An asparagine in a loop is the most distinctive residue of this site, offering hydrogen-bonding groups beside a largely hydrophobic set of strands. It belongs to our target, a secretion system C-terminal sorting domain-containing protein from a Flavobacteriales bacterium. The binder is an antibody Fv, numbered sequentially along each chain. All structures and binding outcomes here come from a structure prediction model, and none is measured in an assay.

Target sequence: MIIQPTMLNTSSAIEIQIQENSGTMVIKYNPQTDRTIYDLCDLNGRVIQTGPIHQEETVLDISSLSARKYVMLIVDGDRVISQRVTLAA

Starting design: VH: EVQLLQSGAELVRPGALVKLSCKASGFNFRLFFIHWVKQRPEQGLEWFGWILLGTGLTIYDPKFQGKASITADTSSNTAYLQLSSLTSEDTAVYYCAGLPRSEPERFYWGQGTSVTVSS VL: DVLMTQTPLSLPVSLGDQASISCRSSQSLLDSNGKNYLEWYLQKPGQSPKLLIYKASNRFSGVPDRFSGSGSGTDFTLKISRVEAEDLGVYYCFQHYDFPLTFGGGTKLEIK

Predicted starting complex, target first:
């Protein structure tokens, strides 16, 4: 019997859309609490950008961000979701 | 106050397996990035991976995949480092380091755990 | 990887001397907000590294003012204006701007 860890939250993905022309990112996530936030982190875990998530779509300004890999975190009460994000040059 | 407390020294035989722990206090769960660093006196400090405690997401330097396994128990704010197939090259001090959200520009270090592999 | 080159590897001094340690990174550590992700640590035998300087030039709480950090981008310097016995040990520069985290090779500050 193989038991996989349930704390790898890979079964619940955040939908992220990069809009290159406007320098924006759209996070599609429906918050279940009024305290929901996102943290956009570099691969070393440093928080680059953070803000609230109030509704299903959240628009971020990413025009000042470097072309590299990041980790997006959503913290929604006790629930934490993570997803890798790549910004192209 | 941020504090990382590591498990005690290990004396182990070649080919064995050891599991080291790093317990965080003073963090909230949103800042559970725990990093692991190896130090041999002649080779300096080597970072080899981190774990995000809230999700279990890990990232390894490819040079350490297969040797090291990083895991966590989010309910106790504890990260673990398991080292397998031990050789004399694994004799080192192993540090954990935390990156708190409130101070994302600096790391806080544990006291280190000495591992000695003796044939 | 960001290569961190530290010089000298060994720095013998007399107590009271000024000491200067150089660190060069293979890529800029300066972000778009003007912050350098470069730290200086002192490690004494049997101890974990202790933070001296963060953001290239800011002394951490409790660090004596004889320590100063300078530089930006790829070239950084740590200076000790009057070396005391408690300052002896190995100094590391450390970048946490990009993956993987990397250290300089260390500079051993020791008595002549």
């Amino acid at each position: 019997m193989i038991i996989q860890p349930t704390m790898l939250n890979t079964s619940s993905a955040i939908e992220i859309q990069i809009q290159e022309n406007s320098g924006t990112m759209v996070i599609k996530y429906n918050p279940q609490t009024d305290r929901t936030i996102y943290d956009l982190c570099d691969l070393n875990g440093r928080v680059i950008q953070t803000g609230p998530i109030h509704q299903e779509e959240t628009v971020l300004d990413i025009s000042s961000l470097s072309a590299r890999k990041y980790v997006m975190l959503i913290v929604d009460g006790d629930r934490v979701i993570s997803q890798r994000v790549t910004l192209a040059a | 106050e941020v504090q990382l407390l590591q498990s005690g020294a290990e004396l182990v035989r070649p080919g064995a397996l050891v599991k080291l722990s790093c317990k965080a206090s003073g963090f909230n769960f949103r800042l559970f990035f725990i990093h692991w660093v190896k130090q041999r006196p002649e080779q300096g400090l080597e970072w080899f991976g981190w774990i995000l405690l809230g999700t279990g997401l890990t990232i390894y330097d490819p040079k350490f995949q297969g040797k090291a396994s990083i895991t966590a128990d989010t309910s106790s704010n504890t990260a673990y480092l398991q080292l397998s197939s031990l050789t004399s090259e694994d004799t080192a001090v192993y540090y954990c380091a935390g990156l708190p959200r409130s101070e994302p520009e600096r790391f806080y270090w544990g006291q280190g755990t000495s591992v000695t592999v003796s044939s | 990887d960001v290569l961190m080159t530290q010089t000298p590897l060994s720095l013998p001094v007399s107590l009271g001397d000024q000491a200067s340690i150089s660190c060069r990174s293979s890529q800029s550590l300066l972000d778009s907000n003007g912050k350098n992700y470069l730290e200086w640590y002192l490690q004494k035998p049997g101890q974990s590294p202790k933070l001296l300087i963060y953001k290239a030039s800011n002394r951490f709480s409790g660090v004596p003012d004889r320590f100063s950090g300078s530089g930006s981008g790829t070239d950084f310097t740590l200076k000790i204006s009057r070396v005391e016995a408690e300052d002896l040990g190995v100094y590391y520069c450390f970048q946490h701007y990009d993956f993987p985290l990397t250290f300089g090779g260390g500079t051993k500050l020791e008595i002549k």

The asparagine is target Asn44, in the loop running from Asp42 to Val47. The neighboring target strands present Val71, Leu73, Val75 and Val80, while Asp39, Arg46, Arg68 and Arg84 supply charge. Each variant is built on the running best and compared with it.

## Variant 1

Heavy-chain Arg30Phe + Phe33Tyr is expected to be a much weaker binder. In the starting design, these CDR-H1 residues play different parts: Arg30 only grazes target Val75, while Phe33 rests against target Gly45 and Leu73. The variant cannot be placed reliably, so its contacts are unknown. A hydroxyl may suit this nonpolar spot poorly, but either edit could be responsible.

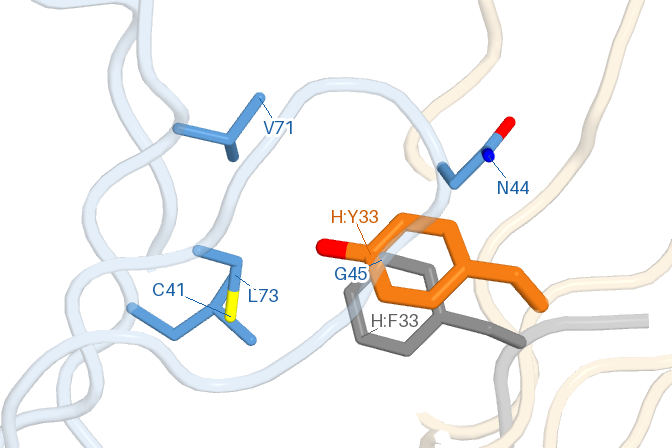
Heavy-chain Phe33Tyr near target Gly45, Val71 and Leu73, with the old side chain gray, the new one orange and target residues blue. Throughout, dashed lines are the polar contacts of just the one model drawn; the text goes by what most predictions agree on, which may be fewer bonds.

## Variant 2

Heavy-chain Leu52Lys is strongly disfavored by the calculation. The CDR-H2 leucine lies against target Leu73, and with lysine the model finds no dependable arrangement. Bringing a charge to a hydrophobic surface probably costs water contacts that nothing replaces.

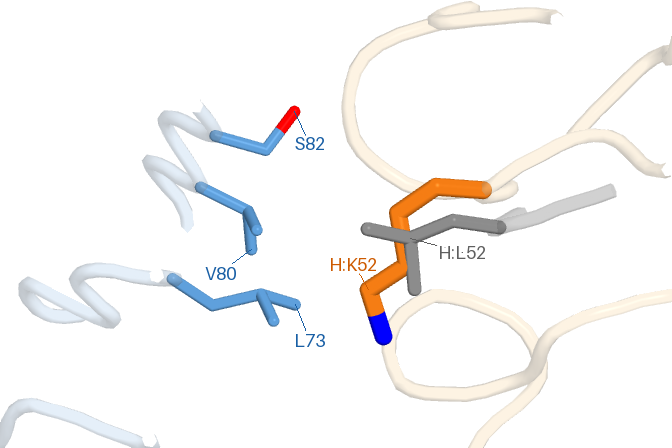
Heavy-chain Leu52Lys with target Leu73, Val80 and Ser82.

## Variant 3

Heavy-chain Arg30Asn + Phe33Asp is far less likely to bind, by the model, and again the complex is too uncertain to read. A small carboxylate seems a poor substitute for a ring covering target Gly45 and Leu73, although the paired edit prevents a firm attribution. The starting design remains the running best.

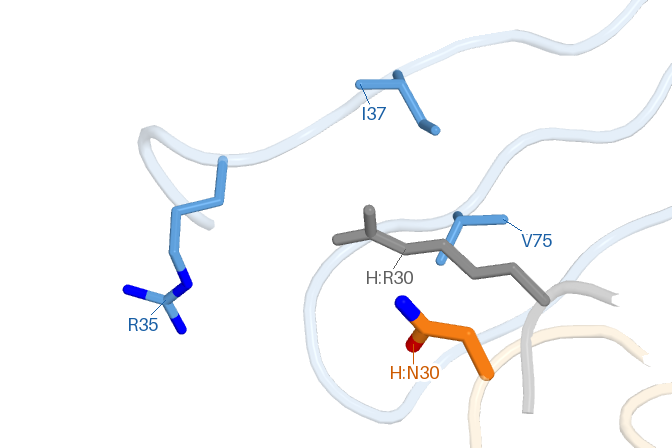
Heavy-chain Arg30Asn, laid onto the earlier design's pose, with target Arg35, Ile37 and Val75.

## Variant 4

Light-chain Phe99Pro outperforms in silico and becomes the running best. Both side chains contact target Leu43 from CDR-L3. Light-chain Tyr97 now leans on target Arg68, while heavy-chain Phe33 loses target Leu73 and heavy-chain Leu99 loses target Gly45. Proline restricts the backbone and might help shape the loop in this setting, but the contacts do not clearly explain the gain.

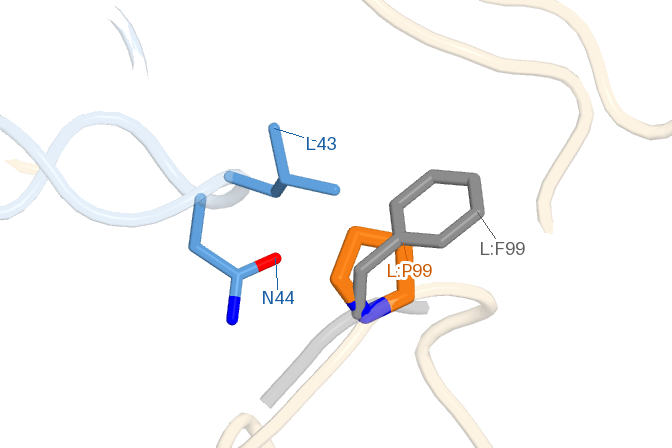
Light-chain Phe99Pro with target Leu43 and Asn44.

## Variant 5

Light-chain His96Arg is a much poorer predicted binder. The backbone of this CDR-L3 position hydrogen-bonds to target Asn44 and Arg46 in both designs, but only histidine adds a side-chain hydrogen bond to Arg46. Heavy-chain Thr55 also loses its bond to target Ser82. Histidine can accept a hydrogen bond, whereas arginine is a donor and brings a like charge, which plausibly explains the drop.

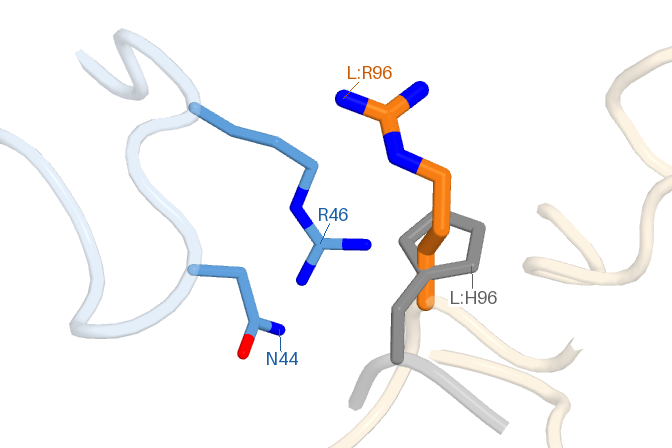
Light-chain His96Arg with target Asn44 and Arg46.

## Variant 6

Heavy-chain Ile59Glu + light-chain Asp98His is strongly favored by the calculation, and both edits are carried forward. In CDR-H2, Ile59 lies against target Arg84, whereas Glu59 only brushes it and Leu43. In CDR-L3, a salt bridge to target Arg68 becomes a hydrogen bond from His98. Heavy-chain Leu57 gains contact with target Arg84, and light-chain Leu101 with target Asn44, while light-chain Tyr97 loses contacts. An acid near Arg84 makes chemical sense, but neither edit can be credited alone.

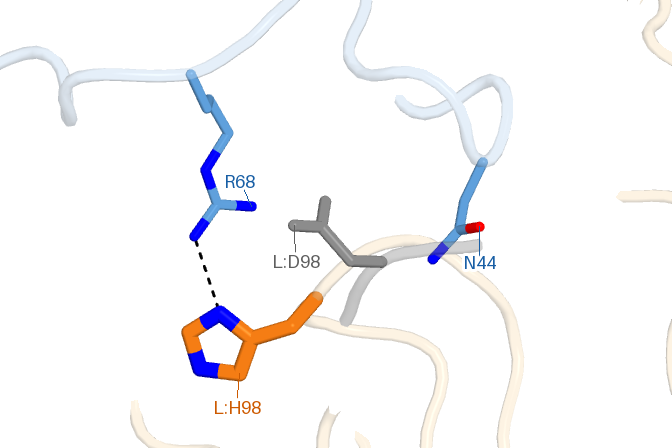
Light-chain Asp98His with target Asn44 and Arg68.

## Variant 7

Heavy-chain Phe33Val underperforms by a wide margin in silico. In the running best, the ring spans target Cys41, Gly45 and Val71, while valine reaches only Gly45. A new contact between heavy-chain Trp50 and target Leu43 does not compensate. This edit isolates position 33 and suggests that it needs size as well as hydrophobicity.

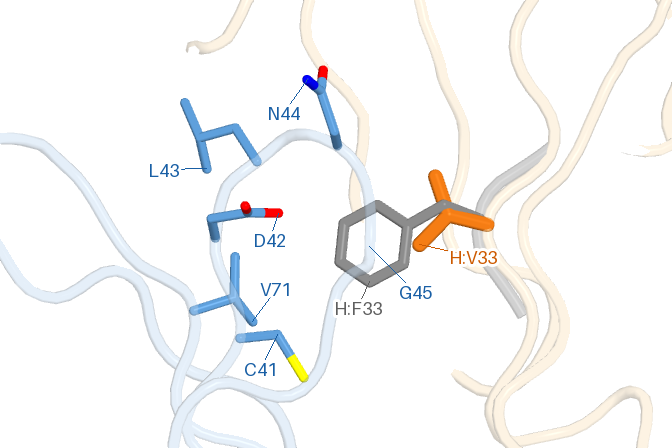
Heavy-chain Phe33Val with target Cys41, Gly45, Val71 and neighboring loop residues.

## Variant 8

Light-chain Pro99Phe leaves predicted binding about the same, so the running best keeps proline. Proline touches target Asp42, Leu43 and Asn44. Phenylalanine retains the last two, and light-chain His98 adds a backbone hydrogen bond to target Asn44. This reverses Variant 4 with no clear penalty, so proline's advantage appears to depend on the surrounding sequence.

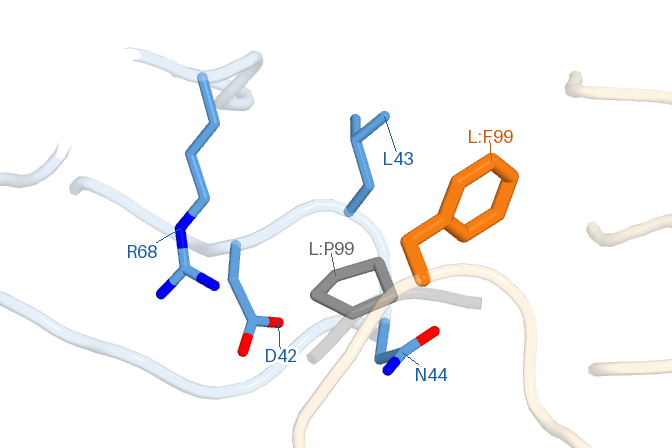
Light-chain Pro99Phe with target Asp42, Leu43, Asn44 and Arg68.

## Variant 9

Light-chain Leu101His is expected to be a far weaker binder. The CDR-L3 leucine sits against target Asn44, while histidine contacts Leu43 instead. Light-chain Pro99 loses target Asn44, and light-chain His96 loses its backbone bond to target Arg46, though it gains a bond to Asn44. The polar ring seems to disturb the fit around the loop. Even a polar target residue can be well served by a nonpolar neighbor.

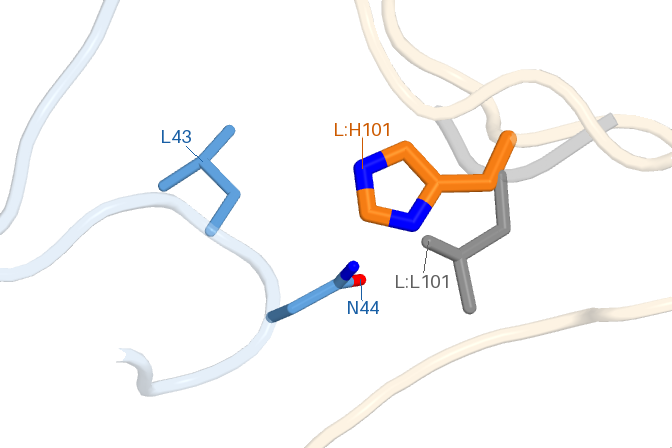
Light-chain Leu101His with target Leu43 and Asn44, the old binder laid onto the new pose.

## Variant 10

With heavy-chain Gly54Leu, the design is much less likely to bind, by the model. Glycine hardly reaches target Val80, and leucine makes a real contact there. However, heavy-chain Leu31 loses target Val75 and heavy-chain Thr55 loses target Ile81. The added bulk may displace its neighbors, or CDR-H2 may need glycine's backbone freedom.

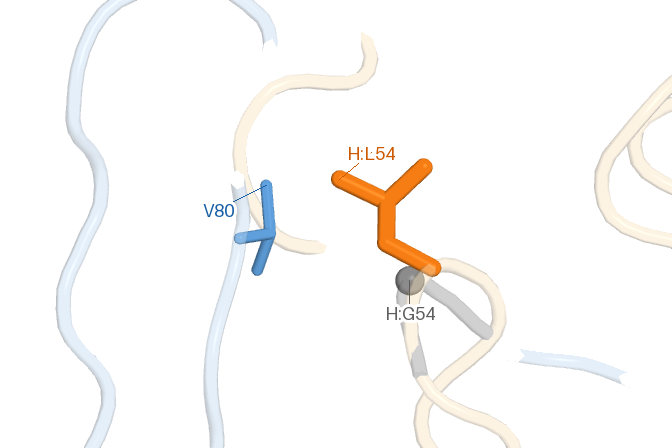
Heavy-chain Gly54Leu with target Val80.

## Variant 11

Heavy-chain Leu52Gly + Thr58Val is a poorer predicted binder. Gly52 gives up the contact with target Leu73, while Val58 preserves the backbone hydrogen bond to target Arg84. Heavy-chain Arg30, Phe33 and Thr55 each lose a contact too. Removing the leucine is the more obvious suspect, though the two edits are not separated.

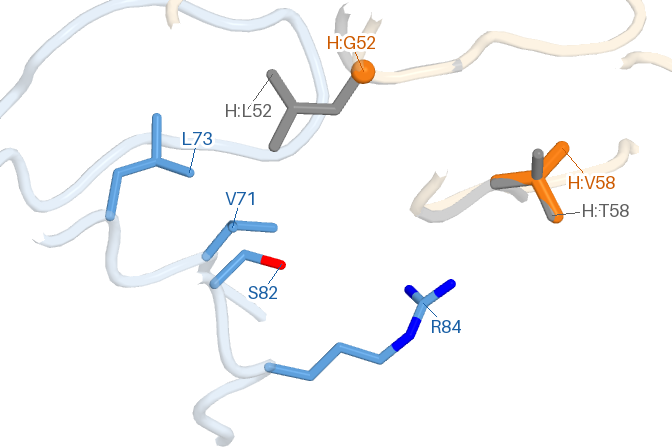
Heavy-chain Leu52Gly + Thr58Val with target Val71, Leu73, Ser82 and Arg84.

## Variant 12

Heavy-chain Leu31Pro + light-chain Pro99Leu underperforms in silico. In CDR-H1, position 31 keeps target Leu73 but trades Val75 for Val80. Light-chain Leu99 touches only target Leu43, where proline also reaches Asp42 and Asn44. The binder shifts on the target, and heavy-chain Arg30 loses target Gly77 and Val80. Either edit could drive the rearrangement.

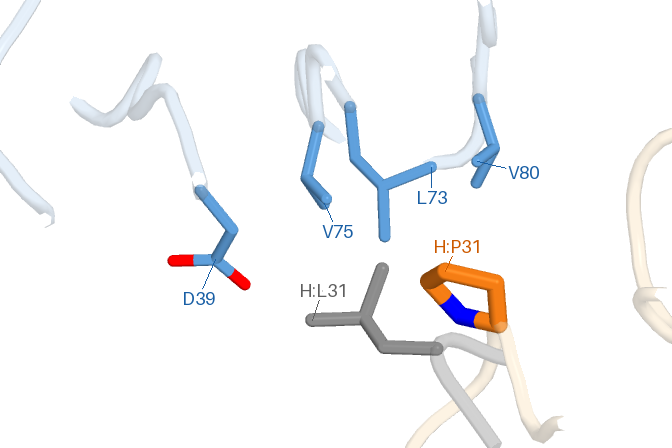
Heavy-chain Leu31Pro with target Asp39, Leu73, Val75 and Val80.

## Variant 13

The calculation heavily disfavors heavy-chain Arg101Ile. This CDR-H3 arginine forms a salt bridge with target Asp39, hydrogen-bonds to Thr50 and lies against Val47. Isoleucine keeps only the Val47 contact, and heavy-chain Arg30 and Leu31 also lose contacts. The position likely needs the arginine's charged, hydrogen-bonding tip.

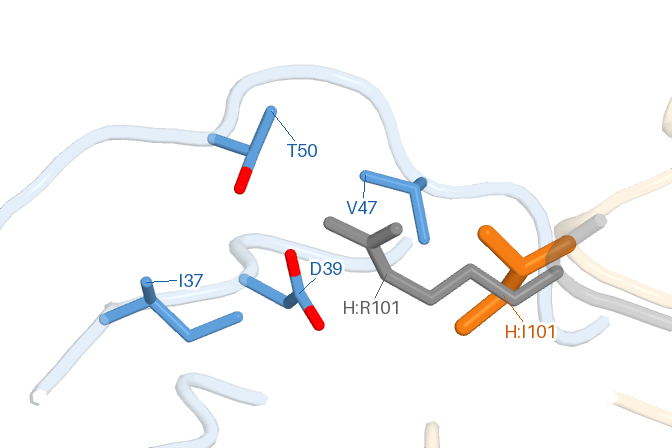
Heavy-chain Arg101Ile with target Ile37, Asp39, Val47 and Thr50.

## Variant 14

Light-chain Tyr37Ile is a better predicted binder and becomes the running best. The CDR-L1 tyrosine rests against target Arg46, which isoleucine scarcely reaches. The gains appear elsewhere: heavy-chain Phe29 meets target Ile37 and Val75, and heavy-chain Arg30 meets target Val75. Heavy-chain Phe33 and Arg101 lose target Val71 and Val47, respectively. The smaller side chain may let the Fv settle toward the hydrophobic strands.

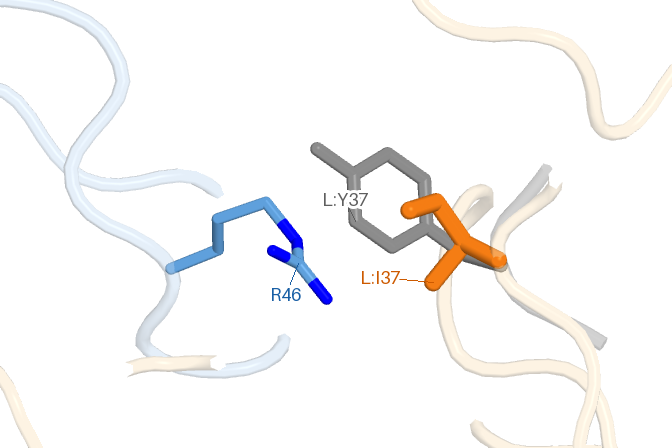
Light-chain Tyr37Ile with target Arg46.

## Variant 15

Heavy-chain Leu99Val is expected to be a much weaker binder. The CDR-H3 leucine lies against target Arg46, while valine only skims Asn44, Gly45 and Arg46. Heavy-chain Phe29 loses target Ile37, and heavy-chain Arg30 loses target Val75 and Gly77. Valine is probably too short to support this fit.

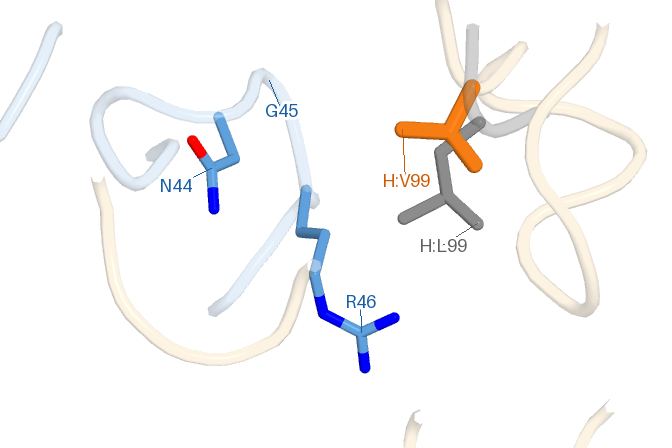
Heavy-chain Leu99Val with target Asn44, Gly45 and Arg46.

## What the predictions favor

The overall best is Variant 14, carrying heavy-chain Ile59Glu and light-chain Tyr37Ile + Asp98His + Phe99Pro. It is a far better predicted binder than the starting design, and its interface is modelled with confidence.

Final design: VH: EVQLLQSGAELVRPGALVKLSCKASGFNFRLFFIHWVKQRPEQGLEWFGWILLGTGLTEYDPKFQGKASITADTSSNTAYLQLSSLTSEDTAVYYCAGLPRSEPERFYWGQGTSVTVSS VL: DVLMTQTPLSLPVSLGDQASISCRSSQSLLDSNGKNILEWYLQKPGQSPKLLIYKASNRFSGVPDRFSGSGSGTDFTLKISRVEAEDLGVYYCFQHYHPPLTFGGGTKLEIK

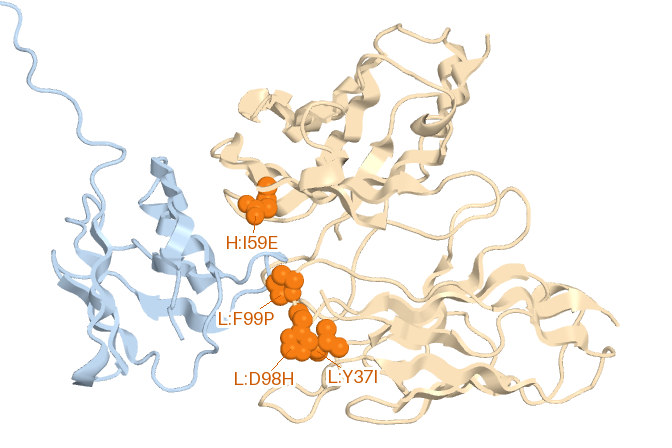
The final complex, with the target pale blue, the binder pale orange and side chains that differ from the start as orange spheres.

Around the target's Asn44 loop, the predictions favor hydrogen bonds set among well-fitted nonpolar groups. Heavy-chain His35 and Trp50 bond to the loop's backbone, and light-chain His96 bonds to target Asn44 and Arg46. Leucine is preferred at light-chain 101 and heavy-chain 99, and a large nonpolar ring at heavy-chain 33. Light-chain 99 accepts proline or phenylalanine, and light-chain 37 does better with isoleucine than tyrosine.

The target's strands are covered by hydrophobic side chains, including heavy-chain Phe29, Leu31 and Leu57. Around them, the final model pairs opposite charges: heavy-chain Arg101 with target Asp39, heavy-chain Arg30 with target Asp78, and heavy-chain Glu59 with target Arg84. Of these, only Arg101 is tested alone.

The predictions argue against shortening heavy-chain Phe33 or Leu99, removing the charge of heavy-chain Arg101, or adding bulk at heavy-chain Gly54. They also disfavor a positive charge at heavy-chain 52 or light-chain 96, and a polar ring at light-chain 101.